Reading an Antibody Interface with a Phage Connector Protein

A methionine projects from a helix of our target, the phage gp6-like head-tail connector protein, and both chains of an antibody Fv meet over it. What should they place around it?

Target: MQIFLDEVKQQCRVDHDDEDELLQIQLESAKSTIAELTNRILFETMPENPPDNALEITADLKLAVLMLTAYLYENRSGWNEANNSPNFAIPPTVEAIIMRYRYITL

Starting antibody: VH: QVQLQESGPGLVKPSETLSLTCTVSGFSIKDYLHHWVRQAPGKGLEWLGVILNFGSALYNTPFTSRLTISVDTSKNQFSLKLSSVTAADTAVYYCARQDLIPFDHWGQGTLVTVSS VL: EIVLTQSPDFQSVTPKEKVTITCRASQSVYNFFHWYQQKPDQSPKLLIKHASTLQSGIPSRFSGSGSGTDFTLTINSLEAEDAATYYCQQIFSLPWTFGQGTKLEIK

Predicted starting complex, target first:
């Protein structure tokens, strides 16, 4: 599934265009964070020959991405410590959704 | 027009399995998250669980051993099975659709009574 | 589990008056918080999403405010059709929980 900027703006309760670049960066950061936490490569549309750790963005993952993006938006003033910290906390609902998708390599 | 409709038996005996189906129309079931919520007579709303896109589910903690939620995308249906029921499971059962974050559409509800 | 505590449990109010219902969360839920209206023998209906955003089709006399732990639903000029039970909900942390409800009666 594709995630549109208008959906991000609805989630963040933004009714203007003044922060579109910031919201797009935060959306990409949220996707990257979920990909890292799950050890997955995220696809909006599953390719014909997907790698073993491929993961299609479905309704539940779209919710997780949008919730995480909104969380980043609400905390943007203190964001530096959260972005790259090994102790980065994400919304518990996001964690609960994404832990089921974790790709385990031994 | 978006619609959700619960169906199933209104009377279930103690220790048996409560089984309900929600039939959806006006949207593709795979594009939204689907929930079960119940309400005991005269009481508040209790979230039971959600079906995830690939057919697994997340359940409210008290129900993890008794509750199964499943989906049949070809029929535009999702289902609830609650095993080992008691009188405490008597409630109106609602199915609900989640649009992004809020539950934006609910079924009409169906009363299930657990009685001998 | 996050407990949502509504106040009051019950209120009898006169038409045209302003009504305020509060909901307190046991820990921060940020803006992952919604209000629902349930009329007798009906299913719940979404009123306010994300703490303060009015759902499409809901009259402008309804408004929501707050973030974090303290939330308020306001009805600025109560109408007879607003007799219902009102529920708050959080979806920040599983399990998703509702408040115990606030019943409004019109006199």
């Amino acid at each position: 599934m594709q995630i549109f900027l208008d959906e991000v703006k609805q989630q963040c309760r933004v009714d203007h265009d003044d922060e579109d670049e910031l919201l797009q960066i935060q959306l990409e950061s949220a996707k990257s964070t979920i990909a890292e936490l799950t050890n997955r490569i995220l696809f909006e549309t599953m390719p014909e020959n997907p790698p073993d750790n491929a993961l299609e963005i479905t309704a539940d993952l779209k919710l997780a991405v949008l919730m995480l993006t909104a969380y980043l938006y609400e905390n943007r003033s203190g964001w530096n410590e959260a972005n790259n910290s090994p102790n980065f906390a994400i919304p518990p609902t996001v964690e609960a959704i994404i832990m089921r998708y974790r790709y385990i390599t031994l | 027009q978006v619609q959700l409709q619960e169906s199933g038996p209104g009377l279930v005996k103690p220790s048996e399995t409560l089984s309900l189906t929600c039939t959806v129309s006006g949207f593709s079931i795979k594009d939204y998250l689907h929930h079960w919520v119940r309400q005991a007579p005269g009481k508040g709303l209790e979230w039971l669980g959600v079906i995830l896109n690939f057919g697994s589910a997340l359940y409210n903690t008290p129900f993890t051993s008794r509750l199964t939620i499943s989906v049949d995308t070809s029929k535009n249906q999702f289902s609830l099975k609650l095993s080992s029921v008691t009188a405490a499971d008597t409630a109106v059962y609602y199915c609900a659709r989640q649009d992004l974050i809020p539950f934006d559409h609910w079924g009409q509800g169906t009363l299930v009574t657990v009685s001998s | 589990e996050i407990v949502l505590t509504q106040s009051p449990d019950f209120q009898s109010v006169t038409p045209k008056e302003k009504v305020t219902i509060t909901c307190r969360a046991s820990q921060s839920v940020y803006n992952f918080f919604h209000w629902y209206q349930q009329k007798p023998d009906q299913s719940p209906k979404l009123l306010i999403k994300h703490a303060s955003t009015l759902q499409s089709g809901i009259p402008s006399r309804f408004s929501g405010s707050g973030s974090g732990t303290d939330f308020t639903l306001t009805i600025n000029s109560l109408e007879a059709e607003d007799a219902a039970t009102y529920y708050c909900q959080q979806i920040f942390s599983l399990p998703w929980t509702f408040g115990q409800g606030t019943k409004l009666e019109i006199k």

Every structure and every change in binding here comes from computation, not measurement. Numbering runs sequentially along each chain, and antibody residues are marked heavy-chain or light-chain. Each mutant is built on the current lead, initially the starting antibody.

Mutant 1. Heavy-chain Asn53 rests against target Thr58 and Asp60. Does changing Asn53 to Leu weaken binding? Result: Yes, predicted binding is far weaker. No reliable pose emerges, but a branched, oily side chain probably fits poorly beside a charged aspartate.

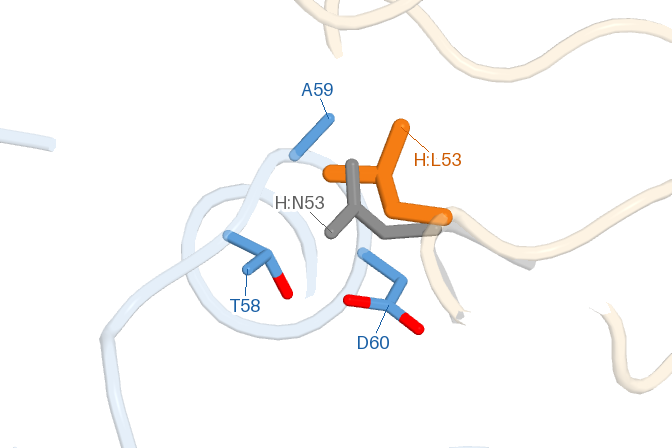
Heavy-chain Asn53 to Leu, overlaid on the earlier pose, with the old side chain gray, the new orange, and target Thr58, Ala59 and Asp60 blue. The close-ups each come from a single predicted structure, whose polar contacts are dashed; a bond that most other predictions lack is treated as absent in the text.

Mutant 2. Heavy-chain Ser56 hydrogen-bonds to target Arg100, while light-chain Phe92 covers target Pro91 and Pro92 and bonds through its backbone to Thr93. True or false: Ser56 to Trp with Phe92 to Leu would cost binding. Result: True, and the predicted loss is large. The pose is uncertain; crowding near the arginine or reduced cover over the prolines could be responsible.

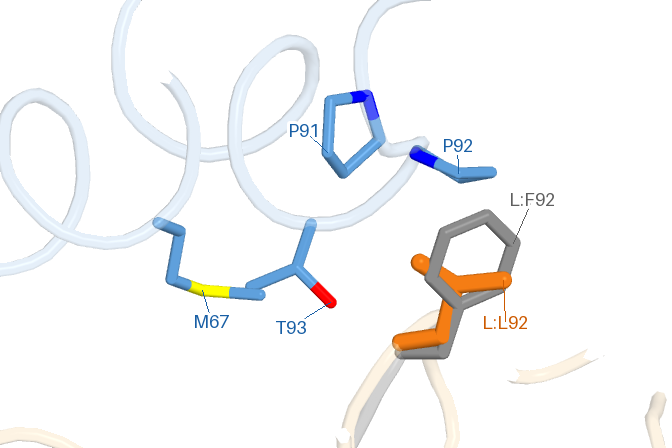
Light-chain Phe92 to Leu, with target Met67, Pro91, Pro92 and Thr93.

Mutant 3. Light-chain Tyr30 lies against target Tyr71. Rank Tyr30 to Arg against the current lead: which binds more strongly? Result: The lead, by a wide predicted margin. The mutant cannot be placed confidently, but a flexible, charged side chain may be a poor substitute for ring-to-ring packing.

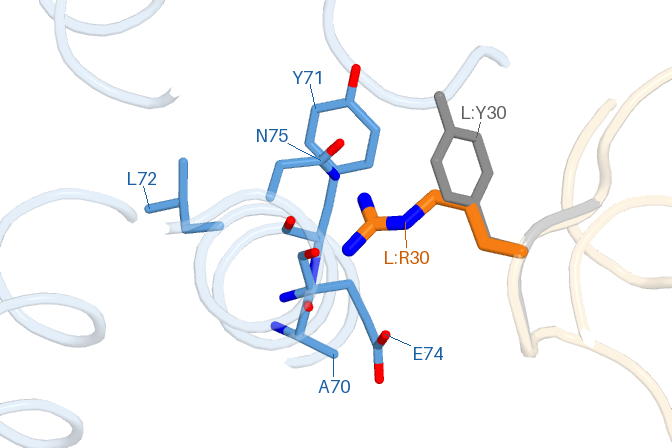
Light-chain Tyr30 to Arg, overlaid on the earlier pose, near target Tyr71, Glu74 and Asn75.

Mutant 4. Heavy-chain Tyr32 grazes target Ala59, and light-chain Phe32 presses on target Met67 and Ala70. Would binding be better or worse after Tyr32 to Val plus Phe32 to Tyr? Result: Much worse, the prediction says. There is no dependable pose. Burying a hydroxyl on a nonpolar patch may be costly, though either mutation could be to blame.

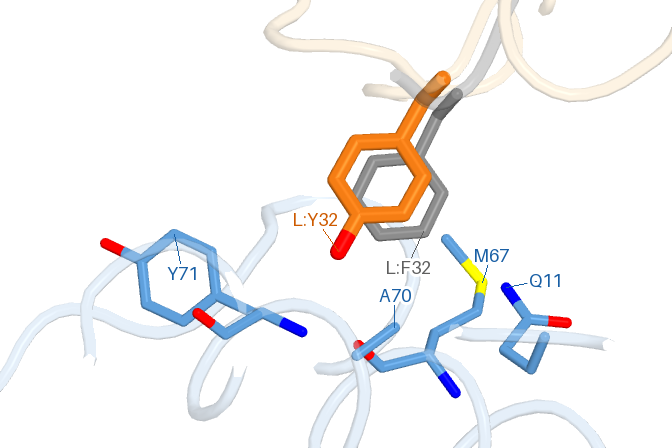
Light-chain Phe32 to Tyr, overlaid on the earlier pose, near target Met67 and Ala70.

Mutant 5. Heavy-chain Ser56 bonds to target Arg100, and light-chain Tyr30 meets target Tyr71. Does Ser56 to Met with Tyr30 to Trp make a weaker binder? Result: Yes, it is computed to be weaker. The methionine touches target Arg100 and Tyr101, and the tryptophan spans target Tyr71, Glu74 and Asn75. Broader contact may not repay a lost hydrogen bond and added bulk beside polar groups, but the two effects cannot be separated.

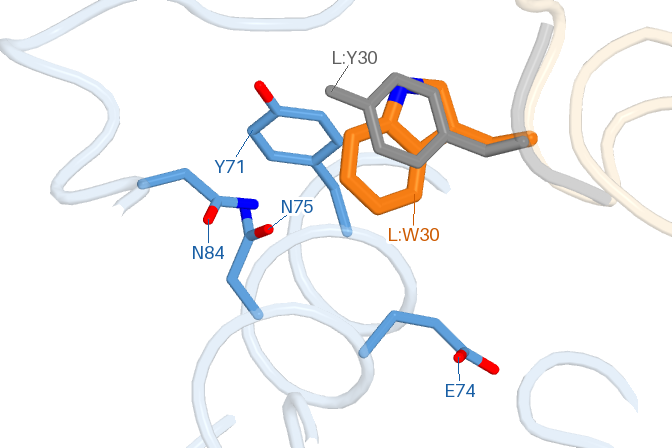
Light-chain Tyr30 to Trp, with target Tyr71, Glu74 and Asn75.

Mutant 6. Heavy-chain Ile101 sits against target Gln11, Leu63 and Met67. True or false: Ile101 to Phe would sacrifice some binding. Result: False; predicted binding improves, and this becomes the current lead. The ring keeps those partners and adds target Leu66, while nearby heavy-chain Leu100 reaches target Lys62. Phenylalanine probably fills this largely hydrophobic patch more completely.

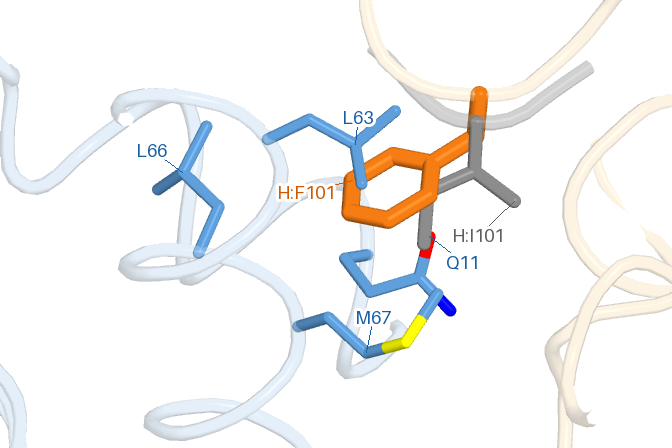
Heavy-chain Ile101 to Phe, with target Gln11, Leu63, Leu66 and Met67.

Mutant 7. Light-chain Asn31 hydrogen-bonds to target Gln11, Arg13 and Glu74; light-chain Phe92 contacts target Tyr71, Pro91, Pro92 and Thr93. Which binds more strongly, the current lead or Asn31 to Ser with Phe92 to Trp? Result: The mutant is predicted stronger, and both mutations carry forward. Serine keeps the Arg13 bond, and tryptophan keeps its predecessor's partners, adding a backbone-to-backbone bond with Thr93. A broader ring may cover the prolines better, although neither mutation can claim the credit alone.

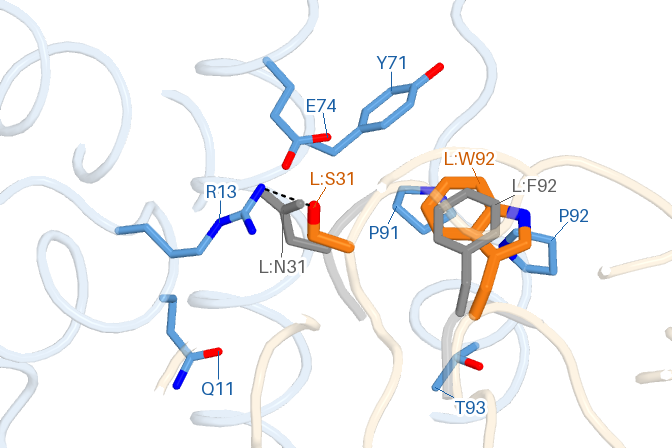
Light-chain Asn31 to Ser and Phe92 to Trp, with target Arg13, Tyr71, Pro91, Pro92 and Thr93.

Mutant 8. Light-chain Ser52 hydrogen-bonds to target Arg13. Would the antibody bind better or worse after Ser52 to Asp? Result: Neither; expected binding is similar, so the lead stands. Aspartate forms a salt bridge with Arg13, but stripping water from the charges may cancel the benefit.

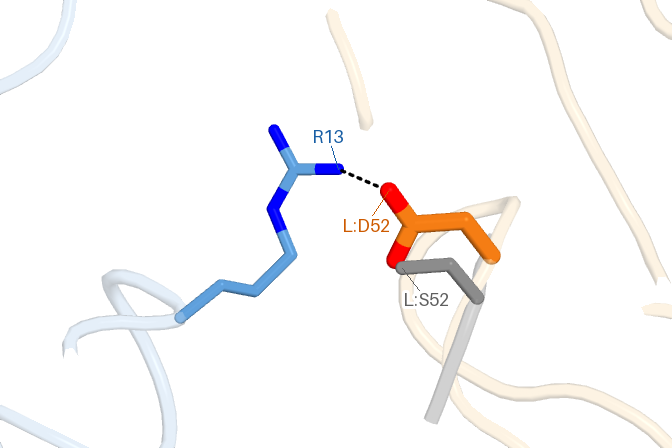
Light-chain Ser52 to Asp, beside target Arg13.

Mutant 9. Heavy-chain Ala57 bonds through its backbone to target Arg100. Does Ala57 to Asp weaken binding? Result: No, modelled binding is about the same, and alanine stays. The backbone bond persists and no salt bridge appears, so the new charge presumably adds little.

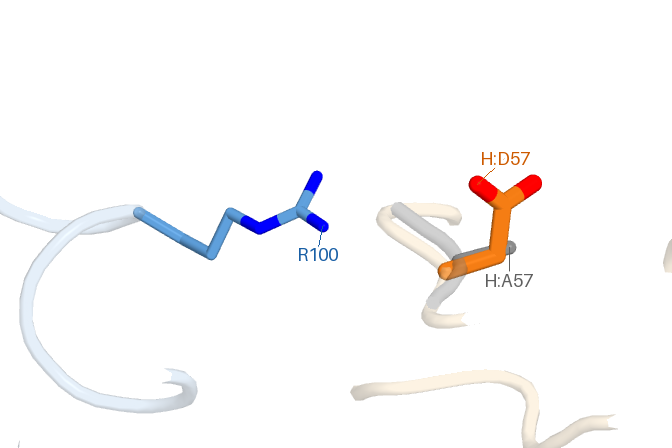
Heavy-chain Ala57 to Asp, beside target Arg100.

Mutant 10. Heavy-chain Leu33 nestles against target Ala59, Asp60 and Leu63. True or false: Leu33 to Phe would cost binding. Result: True; predicted binding falls sharply. The ring touches the same residues, but hydrogen bonds vanish between heavy-chain Asn53 and target Asp60, and between light-chain Trp96 and target Thr93. Extra bulk may wedge the surfaces apart.

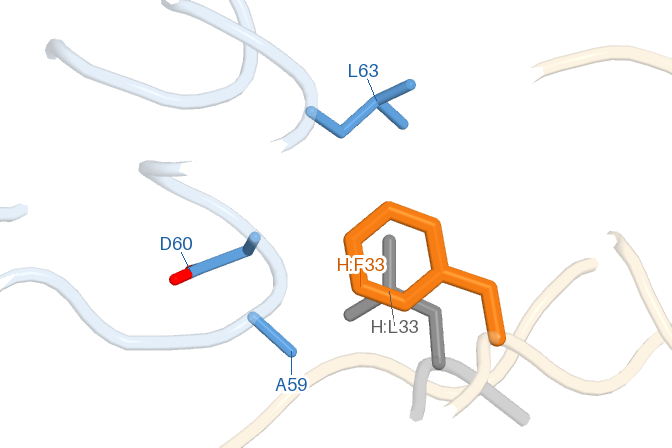
Heavy-chain Leu33 to Phe, with target Ala59, Asp60 and Leu63.

Mutant 11. The backbone of light-chain Ile91 bonds to target Thr93. How does Ile91 to Val rank against the current lead? Result: They look equivalent in prediction, and isoleucine stays. Valine only brushes target Met67, and its Thr93 bond goes, as does that of light-chain Trp96, while light-chain Leu94 gains contact with Thr93. The contacts do not readily explain the tie.

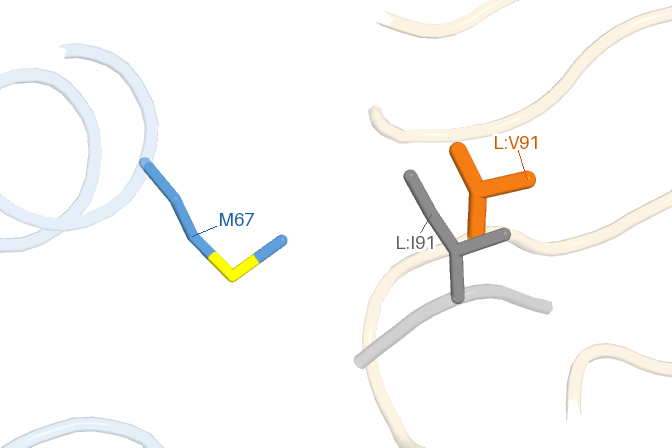
Light-chain Ile91 to Val, beside target Met67.

Mutant 12. Heavy-chain Phe54 leans on target Thr58 and Tyr101. Is binding better or worse after Phe54 to Asn? Result: Better, as computed, making this the current lead. Asparagine still touches Tyr101, bonds to it through its own backbone, and hydrogen-bonds to the backbone of target Arg100. Heavy-chain Ser56 loses its Arg100 bond, but the new polar contacts seem to outweigh that.

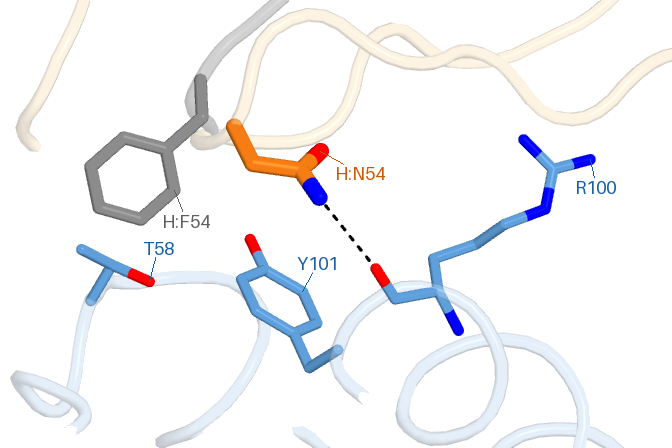
Heavy-chain Phe54 to Asn, with target Thr58, Arg100 and Tyr101.

Mutant 13. Light-chain Ser31 hydrogen-bonds to target Gln11 and Arg13. Does Ser31 to Tyr make a weaker binder? Result: No, predicted binding is essentially unchanged, and serine stays. Tyrosine lies against target Arg13 and Glu74, perhaps compensating for the lost bonds and for its neighbours' reduced contact with Gln11.

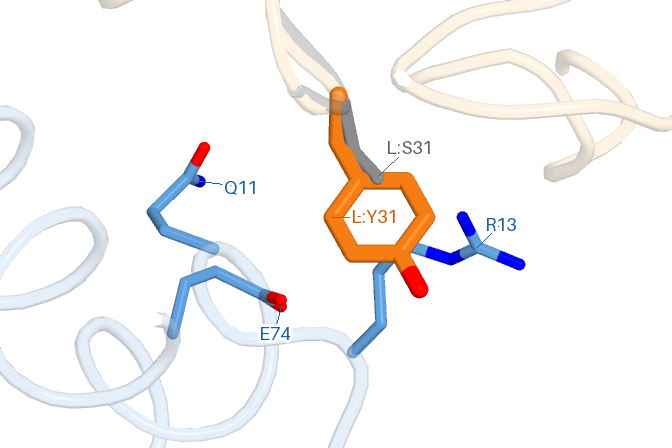
Light-chain Ser31 to Tyr, with target Gln11, Arg13 and Glu74.

Mutant 14. Heavy-chain Phe101 covers target Gln11, Leu63, Leu66 and Met67; light-chain Phe32 meets target Gln11, Met67 and Ala70. True or false: Phe101 to Trp with Phe32 to Gly would cost binding. Result: True, modelled binding drops. Tryptophan gains a bond to Gln11 but leaves Leu66, and glycine makes no lasting contact. A gap left by the missing light-chain ring is a plausible cause, though the tryptophan may contribute.

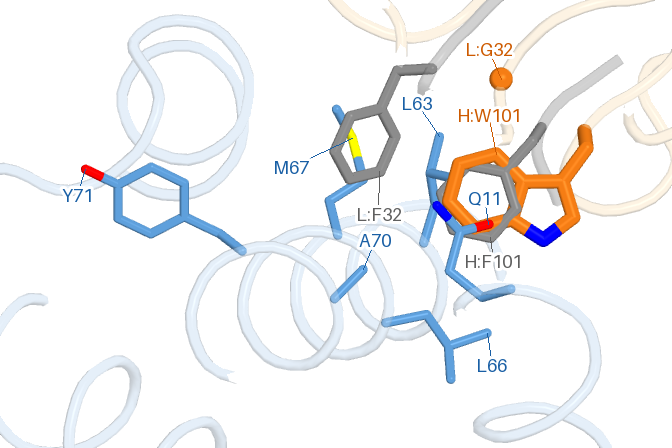
Heavy-chain Phe101 to Trp and light-chain Phe32 to Gly, with target Gln11, Leu63, Leu66, Met67 and Ala70.

Mutant 15. Light-chain Gln55 has no persistent contact with the target. Which binds more strongly, Gln55 to Glu or the current lead? Result: Neither, by prediction, so the lead is kept. Glutamate also stays unengaged, which probably explains the tie.

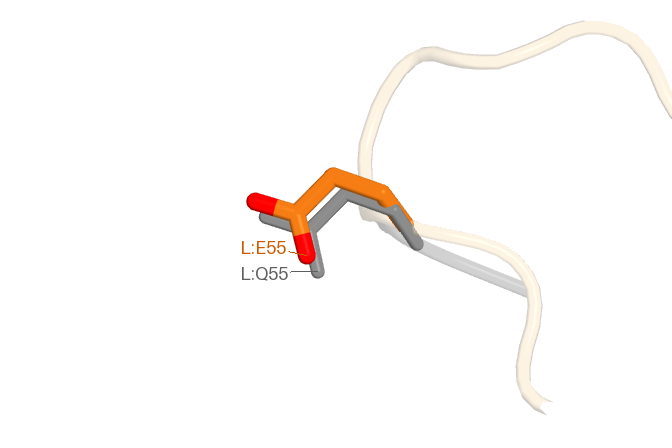
Light-chain Gln55 to Glu, with no target residue near enough to draw.

Mutant 16. Heavy-chain Asn53 now touches target Thr58 and hydrogen-bonds to target Ala59 and Asp60. Would binding be better or worse after Asn53 to Gly? Result: Neither; it is expected to be similar, and asparagine stays. Glycine's backbone bonds to target Asp60 and Tyr101, and heavy-chain Ser56 regains its bond to target Arg100. Leucine's earlier penalty therefore probably reflects its oily bulk more than the missing amide.

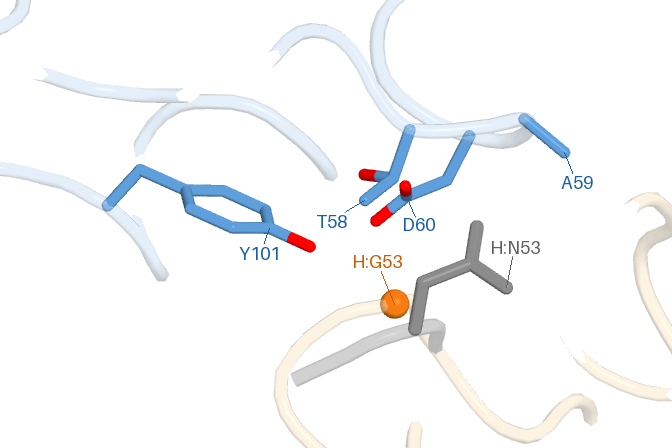
Heavy-chain Asn53 to Gly, with target Thr58, Ala59, Asp60 and Tyr101.

The best design overall is mutant 12, predicted to bind far more strongly than the start. It carries heavy-chain Phe54 to Asn and Ile101 to Phe, with light-chain Asn31 to Ser and Phe92 to Trp.

Final antibody: VH: QVQLQESGPGLVKPSETLSLTCTVSGFSIKDYLHHWVRQAPGKGLEWLGVILNNGSALYNTPFTSRLTISVDTSKNQFSLKLSSVTAADTAVYYCARQDLFPFDHWGQGTLVTVSS VL: EIVLTQSPDFQSVTPKEKVTITCRASQSVYSFFHWYQQKPDQSPKLLIKHASTLQSGIPSRFSGSGSGTDFTLTINSLEAEDAATYYCQQIWSLPWTFGQGTKLEIK

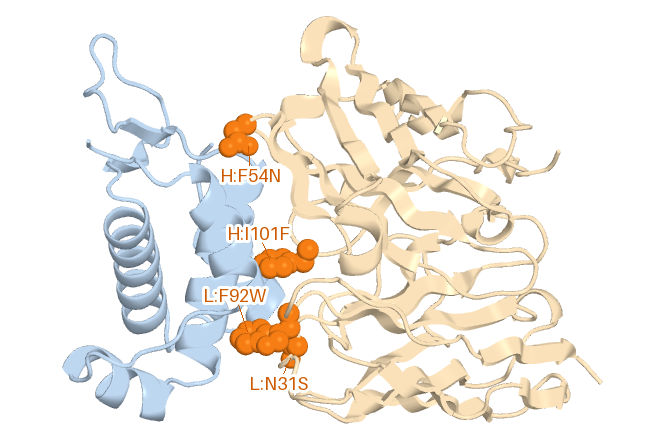
The final complex, with the target pale blue, the antibody pale orange, and side chains that differ from the start as orange spheres.

So what does this target want? The predictions favor aromatic packing at the centre: heavy-chain Phe101 over target Leu63, Leu66 and Met67, with light-chain Phe32 alongside. They also favor light-chain Tyr30 against target Tyr71 and, on evidence from paired mutations only, light-chain Trp92 over target Pro91 and Pro92. Near target Asp60, Arg100 and Tyr101, they prefer compact residues that allow hydrogen bonding: asparagine at heavy-chain 54, and asparagine or glycine at heavy-chain 53.

The predictions argue against phenylalanine at heavy-chain 33, leucine at heavy-chain 53 and arginine at light-chain 30. Less certainly, they discourage enlarging heavy-chain Ser56 or replacing light-chain Phe32. Light-chain positions 31 and 52 tolerate change, and placing acidic side chains near the target's arginines brings no predicted gain.